Biochemist: The target is a Citrobacter tail fiber assembly protein: DSTSAPADVVSVEKSVFEEFCVTPLDGKRRVAGDDGLPSWEEIPPPTAEEIKASAIAAAEQQKSQFLAEASEVTKGWQIDLLLGTISDEDKAKLIEWRTYIKELEGVDTSSAPKINWSEKPAV

The starting antibody Fv, numbered sequentially along each chain, is: VH: EVKLLESGGGLVQPGGSQKLSCAASGFTFSDYWMSWVRQAPGKGLEWIGEILSDGKTTNYTPSLKDKFIISRDNAKNTLYLQMSKVRSEDTALYYCARNWPDWPAYWGQGTTLTVSS VL: DIVMTQAAFSNPVTLGTSASISCRSSKSVPELKYGYLFYWYLQKPGQSPQLLIYQGSYRFSGVPDRFSSSGSGTDFTLRISRVEAEDVGVYYCAQLDGTTFTFGGGTKLEIK

Here is the predicted structure of the unmutated complex.
Amino acid sequence: DSTSAPADVVSVEKSVFEEFCVTPLDGKRRVAGDDGLPSWEEIPPPTAEEIKASAIAAAEQQKSQFLAEASEVTKGWQIDLLLGTISDEDKAKLIEWRTYIKELEGVDTSSAPKINWSEKPAV
Amino acid sequence: EVKLLESGGGLVQPGGSQKLSCAASGFTFSDYWMSWVRQAPGKGLEWIGEILSDGKTTNYTPSLKDKFIISRDNAKNTLYLQMSKVRSEDTALYYCARNWPDWPAYWGQGTTLTVSS
Amino acid sequence: DIVMTQAAFSNPVTLGTSASISCRSSKSVPELKYGYLFYWYLQKPGQSPQLLIYQGSYRFSGVPDRFSSSGSGTDFTLRISRVEAEDVGVYYCAQLDGTTFTFGGGTKLEIK
């Protein structure tokens, strides 16, 4: 790719290092050139399997993060419920958050990236 | 070679119902998600929805959800679009598409539904 | 709801020159490991749509390298170098957000 070609002599020392540390551009990747300086070559596009697997992995991570957040939000209310000290207001909030948790647990991440995440209840 | 052939179009009266079919060949139908897309005369593309390979999970454009039912028969390699209470605005060319992996990539020729006044 | 905005017509282009087609989303397009959930389609006159670009910038199988797409957030541009007569048609952008796939209104590319 002509837009990502190595820079001139003055910028070679610094810009060569910076160029190698950046994300590849225009479907190219870094390789050693014939002159001993870094250069670019075509990067194969991801396969359908790689695209799908990465979307599923991202969804699984997001599901785990939402469940962890919900656990943190509700843990105090759960303790109050067990101790018999929970207010009616907090019990209603806990019920809403438990419904949300059950919805999250039911998410099928194999449909990623096509997931409608439930909206978090108010705290 | 992926081949998709839509059928079941034609003339229907307002308020009626219609079921469109898409016969698939050249690939393992049960491995792929399938979409329906329509195009009214002189207008752009409108994604209607999709059905996943499990034959049960469907997603729709929200404004169209109550109008359309997408189903499939993996044993017959056939995708279906059921329409109810059709209106003149439903006059369009209806395309069947195979997703790759998760977006429409291979398209049929379409079948025309005309809703007469 | 997401609105994908495209001009209805590009400026007519001379064969062999470059063309650009812009698309603006009302909502920032989701980005995953392999790029944006953003797509370009071409519908040539009298034909079914065909996929050109997926995941923001990758060319689908059989698409010539004179087609490229760039952009981020809400603004994406399809560029066609060395426009050929066969490039005439309507170009649609699209995005996937949640479970909904949304097309833009389409931009007609015309040759002078």
């Amino acid at each position: 790719d002509s837009t990502s070609a190595p820079a001139d002599v003055v910028s070679v020392e610094k810009s060569v290092f910076e160029e190698f540390c950046v994300t590849p551009l225009d479907g190219k990747r870094r390789v050693a050139g014939d002159d001993g300086l870094p250069s670019w070559e075509e990067i194969p596009p991801p396969t359908a399997e790689e695209i799908k697997a990465s979307a599923i992995a991202a969804a699984e991570q997001q599901k785990s993060q939402f469940l962890a957040e919900a656990s943190e939000v509700t843990k105090g209310w759960q303790i109050d419920l067990l101790l018999g000290t929970i207010s009616d207001e907090d019990k209603a909030k806990l019920i809403e958050w438990r419904t949300y948790i059950k919805e999250l647990e039911g998410v099928d991440t194999s449909s990623a990236p096509k997931i409608n995440w439930s909206e978090k209840p108010a705290v | 070679e992926v081949k998709l052939l839509e059928s079941g179009g034609g003339l229907v009266q307002p308020g009626g119902s219609q079921k469109l079919s898409c016969a698939a060949s050249g690939f393992t139908f049960s491995d792929y998600w399938m979409s329906w897309v329509r195009q009214a005369p002189g207008k752009g593309l409108e994604w209607i929805g999709e059905i996943l390979s499990d034959g049960k999970t469907t997603n729709y454009t929200p404004s169209l959800k109550d109008k359309f039912i997408i189903s499939r028969d993996n044993a017959k390699n056939t995708l279906y679009l059921q329409m109810s209470k059709v209106r003149s605005e439903d006059t369009a060319l209806y395309y069947c598409a195979r997703n790759w992996p998760d977006w429409p990539a291979y398209w049929g020729q379409g079948t025309t539904l005309t809703v007469s006044s | 709801d997401i609105v994908m905005t495209q001009a209805a017509f590009s400026n007519p282009v001379t064969l062999g020159t470059s063309a650009s087609i812009s698309c603006r989303s009302s909502k920032s397009v989701p980005e995953l490991k392999y790029g944006y959930l953003f797509y370009w389609y071409l519908q040539k006159p009298g034909q079914s749509p065909q996929l050109l670009i997926y995941q923001g910038s990758y060319r689908f199988s059989g698409v010539p390298d004179r087609f490229s797409s760039s952009g981020s957030g809400t603004d994406f541009t399809l560029r066609i170098s060395r426009v050929e007569a066969e490039d005439v048609g309507v170009y649609y952008c699209a995005q996937l957000d949640g479970t909904t796939f949304t097309f833009g209104g389409g931009t007609k590319l015309e040759i002078k």

Structural biologist: All structures and binding changes here are computed, not measured.

Biochemist: In the first trial, what does VH N99K/D102N do to the strength of the complex?

Structural biologist: It is predicted to weaken it greatly, leaving no reliable pose. In the parent, VH Asp102 in CDR-H3 forms a salt bridge with target Lys52, packs against Pro113 and makes a backbone hydrogen bond to Lys114, which VH Asn99 just grazes. Removing an acid and adding a base beside target lysines probably sets up repulsion, though neither mutation is tested alone.

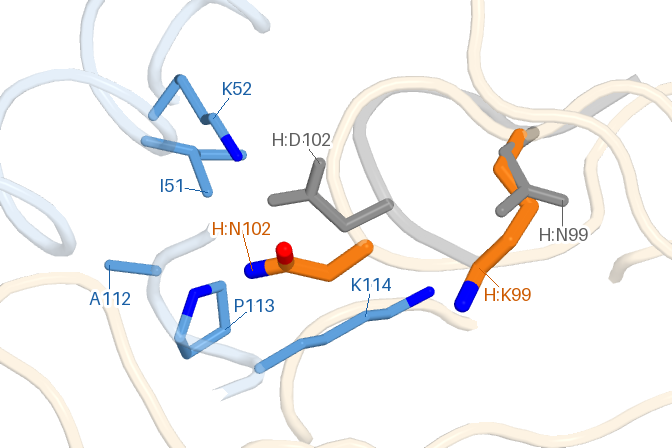
VH N99K/D102N laid onto the parent's pose near target Lys52, Pro113 and Lys114, with old side chains gray, new ones orange and target residues blue. The close-ups each come from a single predicted structure, whose polar contacts are dashed; some don't hold up in repeat predictions, and the text doesn't count them.

Biochemist: Where does VL Y34G land relative to the parent?

Structural biologist: Far below it in the predictions, with no settled pose. VL Tyr34 in CDR-L1 lies against target Pro46 and the helix bearing Glu50, Ile51 and Ser54. Glycine has no side chain to cover that surface, and it may also loosen the loop.

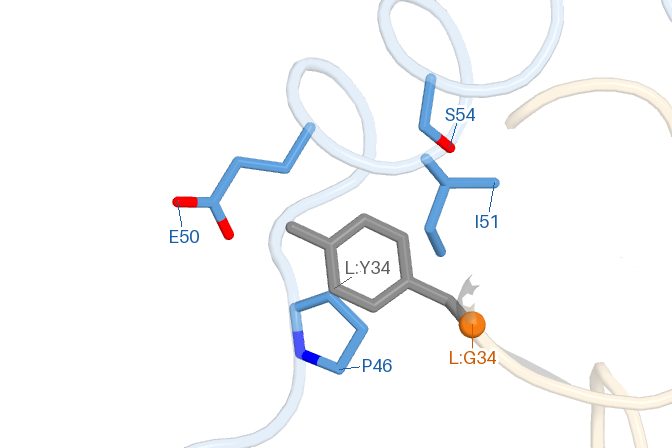
VL Y34G laid onto the parent's pose beside target Pro46, Glu50, Ile51 and Ser54.

Biochemist: How does VH P101S with VL Y34S alter the interaction?

Structural biologist: The modelled interaction is greatly diminished, and the pose is uncertain. VH Pro101 normally rests on target Ala48 and Ile51, so both mutations put a small polar group where a ring packed. Given the glycine result, losing VL Tyr34 could be enough, and the proline's share is unknown.

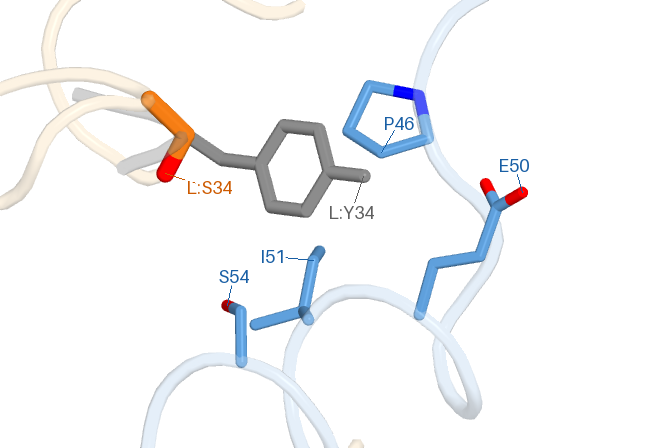
VL Y34S laid onto the parent's pose beside target Pro46, Glu50, Ile51 and Ser54.

Biochemist: What does VL L37I do to binding?

Structural biologist: Nothing notable is predicted. VL Leu37 in CDR-L1 packs on target Pro113, whereas isoleucine, branching nearer the backbone, only brushes it. VH Trp33 also loses its packing on target Lys52, and VH Asp102 its packing on Pro113. These contacts seem to have some slack, and the parent stays.

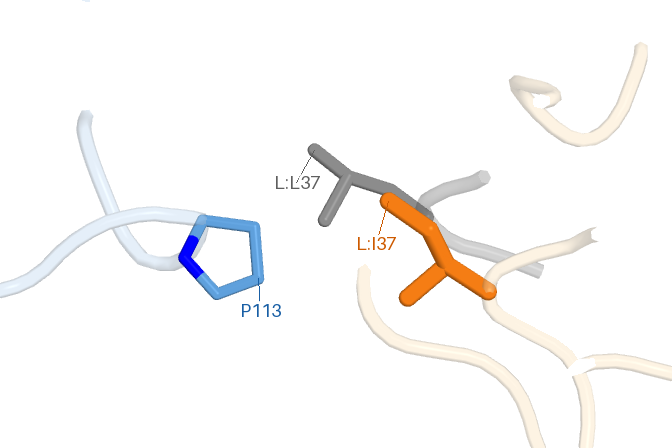
VL L37I beside target Pro113.

Biochemist: Where does VH D102Y with VL Y54W land?

Structural biologist: On par with the parent, as computed. VH Tyr102 gives up the salt bridge to target Lys52 but packs on Ile51 and Pro113 and keeps the backbone hydrogen bond to Lys114. At VL framework position 54, tryptophan retains tyrosine's contact with target Ile51 and reaches Pro45 and Pro46 too. Extra packing may offset the lost charge pair. Neither mutation is kept.

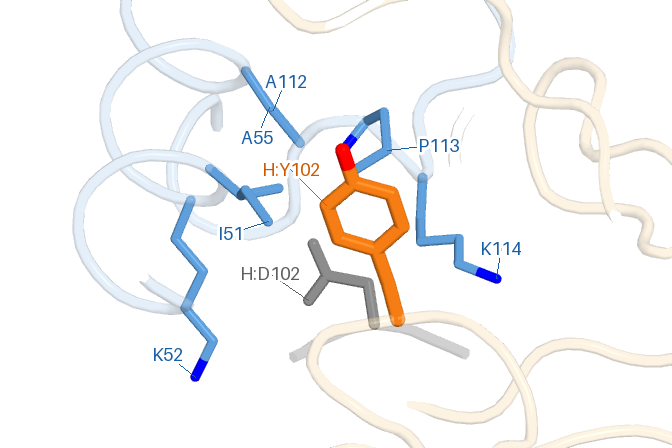
VH D102Y among target Ile51, Lys52, Pro113 and Lys114.

Biochemist: How does VL T99H change the interaction?

Structural biologist: It is predicted to diminish it, and no dependable pose emerges. VL Thr99 in CDR-L3 lies along target Lys114, Ile115 and Asn116, hydrogen bonding to Asn116 through both backbone and side chain. The bulkier histidine probably cannot reproduce that close fit.

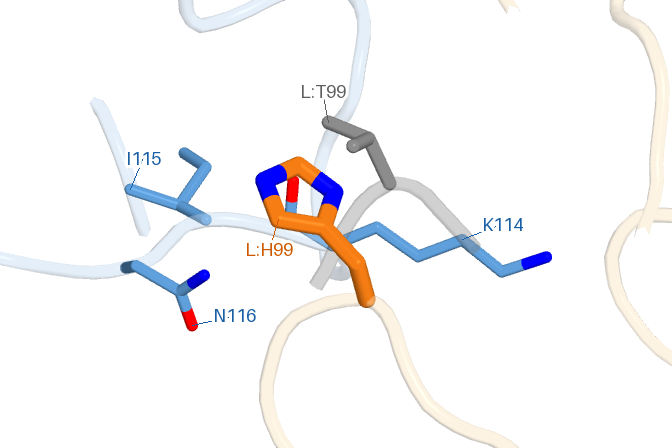
VL T99H beside target Lys114, Ile115 and Asn116.

Biochemist: What do VH N59E and VL G98W together do to the complex?

Structural biologist: They weaken it sharply in the model, which finds no convincing pose. VH Asn59 in CDR-H2 only grazes target Lys114, and VL Gly98 in CDR-L3 skims the loop from Pro113 to Asn116. I suspect tryptophan crowds that loop, but its effect cannot be separated from the glutamate's.

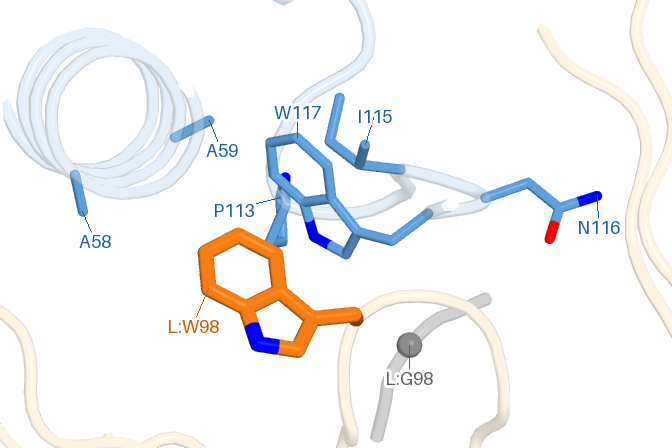
VL G98W near target Pro113, Ile115, Asn116 and Trp117.

Biochemist: Where does VH N99E land against the parent?

Structural biologist: Above it in predicted binding, so it becomes the new parent. Asparagine hardly reached target Lys114, while the longer, negatively charged glutamate forms a salt bridge with it. VH Glu50 already pairs with that lysine, which appears to welcome more acid. That also fits the poor showing of the variant with lysine at VH 99.

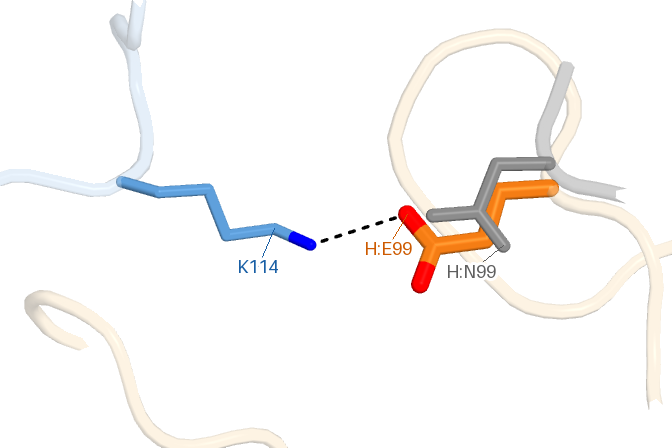
VH N99E beside target Lys114.

Biochemist: How does VH P101R with VL L37V affect the interaction?

Structural biologist: The computed interaction is much diminished, with no trustworthy pose. In this parent, VH Pro101 packs on target Ile51, and VL Leu37 only brushes Pro113. Arginine replaces a compact ring that stiffens CDR-H3 with a long positive side chain near target Lys52. That seems the likelier cause, but the shorter valine may contribute.

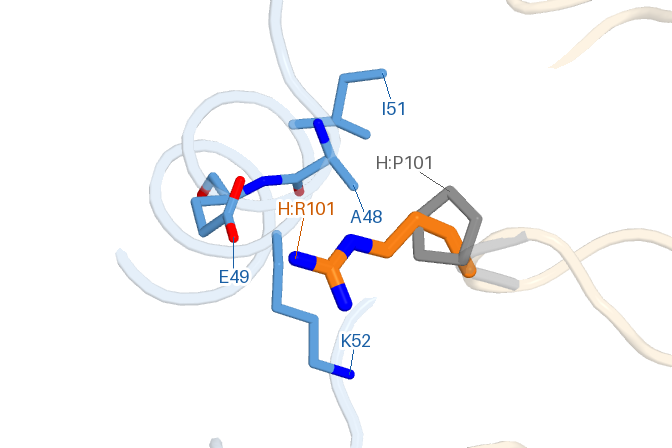
VH P101R laid onto the parent's pose near target Ala48, Glu49, Ile51 and Lys52.

Biochemist: What does VH W33D do to the strength of the complex?

Structural biologist: It strengthens it in the prediction and is carried forward. VH Trp33 in CDR-H1 packs on target Lys52, Ser111 and Lys114, and aspartate trades that for a salt bridge to Lys114. VH Asp102 now also packs and forms a salt bridge with Lys114, while losing its backbone hydrogen bond there, and VL Leu96 comes off target Pro113. Around this lysine, complementary charge seems worth more than a large ring.

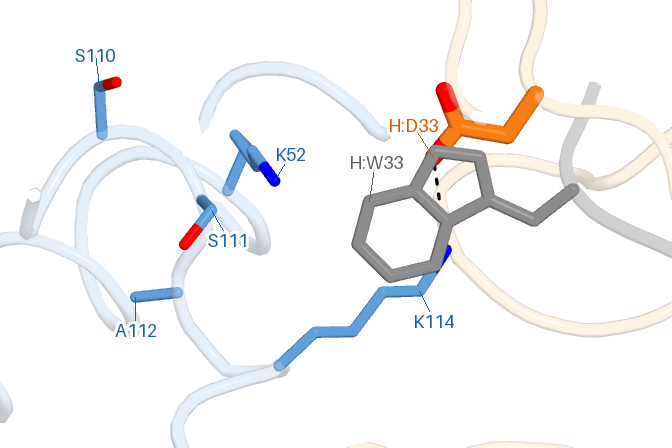
VH W33D near target Lys52, Ser111 and Lys114.

Biochemist: Where does VH T28E with VL L32T land?

Structural biologist: Level with the parent in the model, so it is set aside. Neither threonine nor glutamate at VH 28 in CDR-H1 steadily touches the target, so this acid has no partner. Threonine at VL 32 loses leucine's packing on target Ala55, and neighboring VL Lys33 lets go of Ser54. Those contacts appear to matter little.

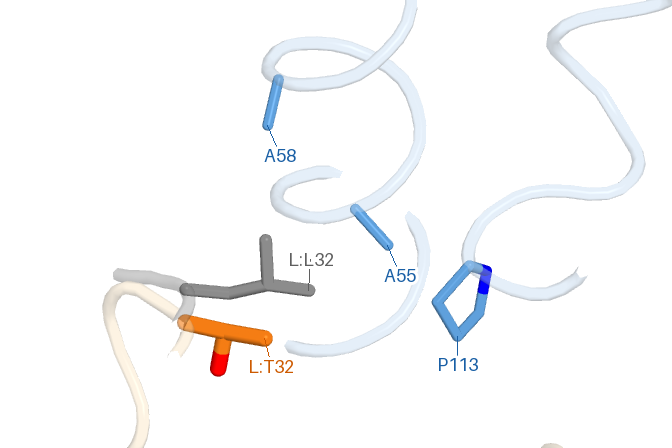
VL L32T near target Ala55, Ala58 and Pro113.

Biochemist: How does VH L52I with VL Y58F alter the interaction?

Structural biologist: It leaves the predicted interaction essentially unaltered, and the parent stays. VH Leu52 in CDR-H2 lightly touches target Ser111 and Lys114, and isoleucine grazes only Lys114. In CDR-L2, phenylalanine at VL 58 packs on target Pro45 and Pro46 just as tyrosine does, suggesting that the hydroxyl adds little to the ring's contact.

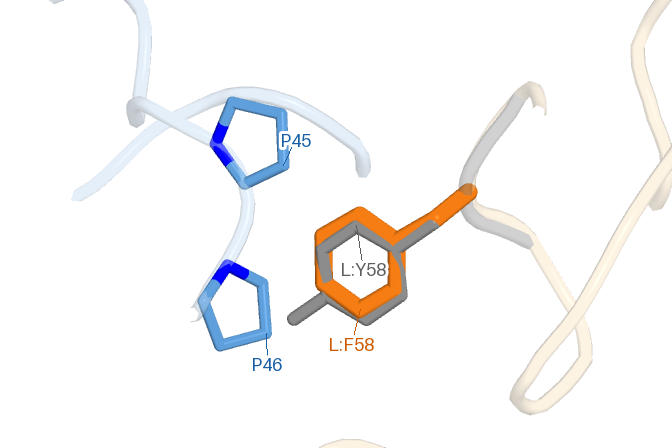
VL Y58F against target Pro45 and Pro46.

Biochemist: What does VH D102Y with VL F60A do to binding?

Structural biologist: The pair is predicted to strengthen it, giving a new parent. Tyrosine at VH 102 surrenders aspartate's salt bridges to target Lys52 and Lys114 and packs on Ile51, Lys52 and Pro113. VL 60 in CDR-L2 has no steady target contact as phenylalanine or alanine.

Biochemist: Why does this differ from the earlier trial with VH D102Y?

Structural biologist: Perhaps with VH Asp33 and Glu99 now serving target Lys114, position 102 is more useful for packing. But the accompanying VL mutation differs too, and F60A could act indirectly, so the tyrosine cannot take sole credit.

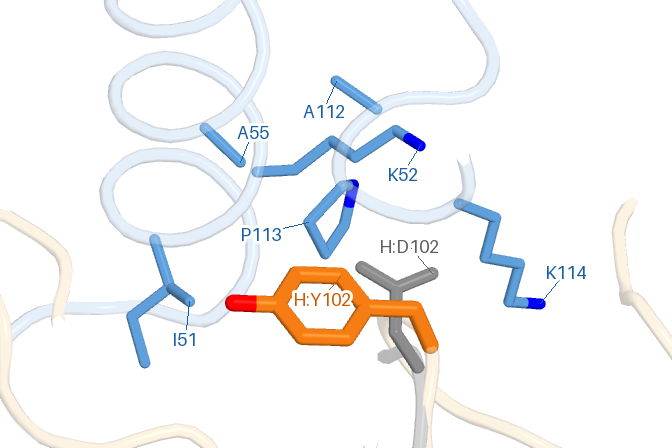
VH D102Y among target Ile51, Lys52, Pro113 and Lys114.

Biochemist: Where does VH D33Y/E50V land relative to the parent?

Structural biologist: Far below it, as modelled, and in a different pose. VH Asp33 and Glu50, the latter in CDR-H2, both form salt bridges with target Lys114, whereas tyrosine and valine hold no steady target contact. The starting design tolerates an aromatic at VH 33, so the damage may come from losing Glu50 or both acids at once.

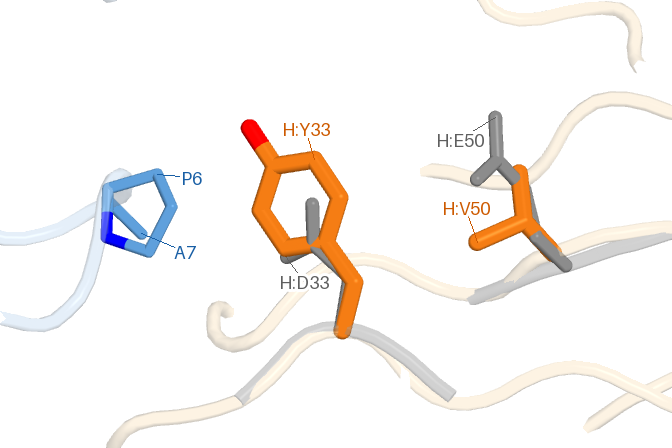
VH D33Y/E50V, with the parent laid onto the new pose, near target Pro6 and Ala7.

Biochemist: How does VH W100E alter the interaction?

Structural biologist: The computed interaction is about the same, so the mutation is not kept. VH Trp100 in CDR-H3 packs on target Ala48, which glutamate only skims, while VH Pro101 gains packing on Lys52. The large ring seems dispensable, and the new acid finds no salt bridge.

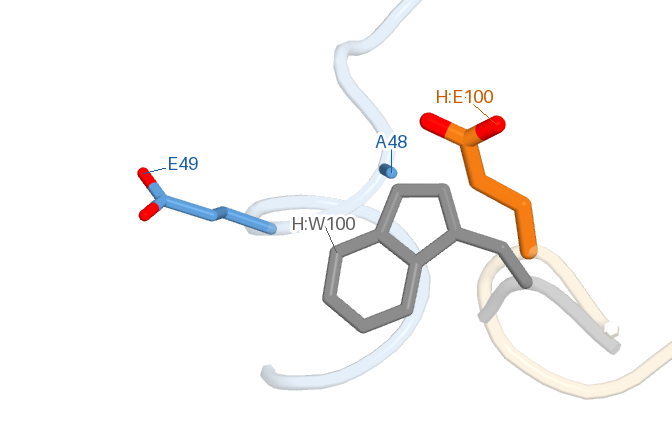
VH W100E beside target Ala48 and Glu49.

Biochemist: Which design is best overall?

Structural biologist: The one carrying VH W33D/N99E/D102Y and VL F60A. It is predicted to bind far better than the start, with a confidently modelled interface. Its sequence is: VH: EVKLLESGGGLVQPGGSQKLSCAASGFTFSDYDMSWVRQAPGKGLEWIGEILSDGKTTNYTPSLKDKFIISRDNAKNTLYLQMSKVRSEDTALYYCAREWPYWPAYWGQGTTLTVSS VL: DIVMTQAAFSNPVTLGTSASISCRSSKSVPELKYGYLFYWYLQKPGQSPQLLIYQGSYRASGVPDRFSSSGSGTDFTLRISRVEAEDVGVYYCAQLDGTTFTFGGGTKLEIK

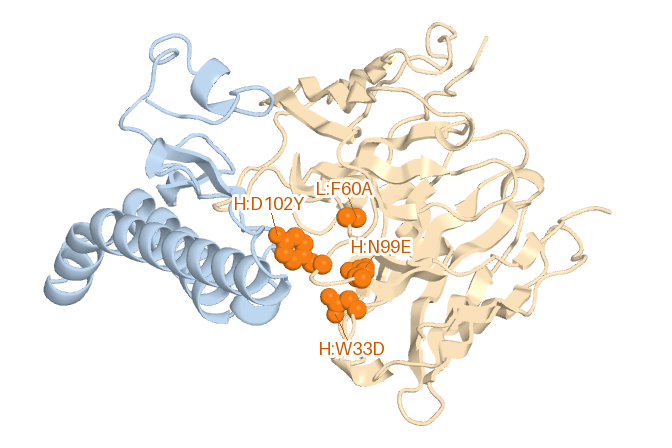
The final complex, with the target pale blue, the binder pale orange and side chains that differ from the start as orange spheres.

Biochemist: What does this target want from a binder?

Structural biologist: The predictions favor acids around target Lys114, supplied by VH Asp33, Glu50 and Glu99. They also favor rings against the surface around target Ile51: VL Tyr34 and VH Pro101, with VH Tyr102 reaching across to Pro113. An aromatic at VL 58 suits target Pro45 and Pro46, and the small, polar VL Thr99 suits Asn116.

They argue against shrinking VL Tyr34, enlarging VL Thr99 or stripping the acids from around target Lys114. Less certainly, since these mutations come in pairs, they disfavor positive charge at VH 99 or 101 and bulk at VL 98. Acids without a charged partner bring no predicted gain.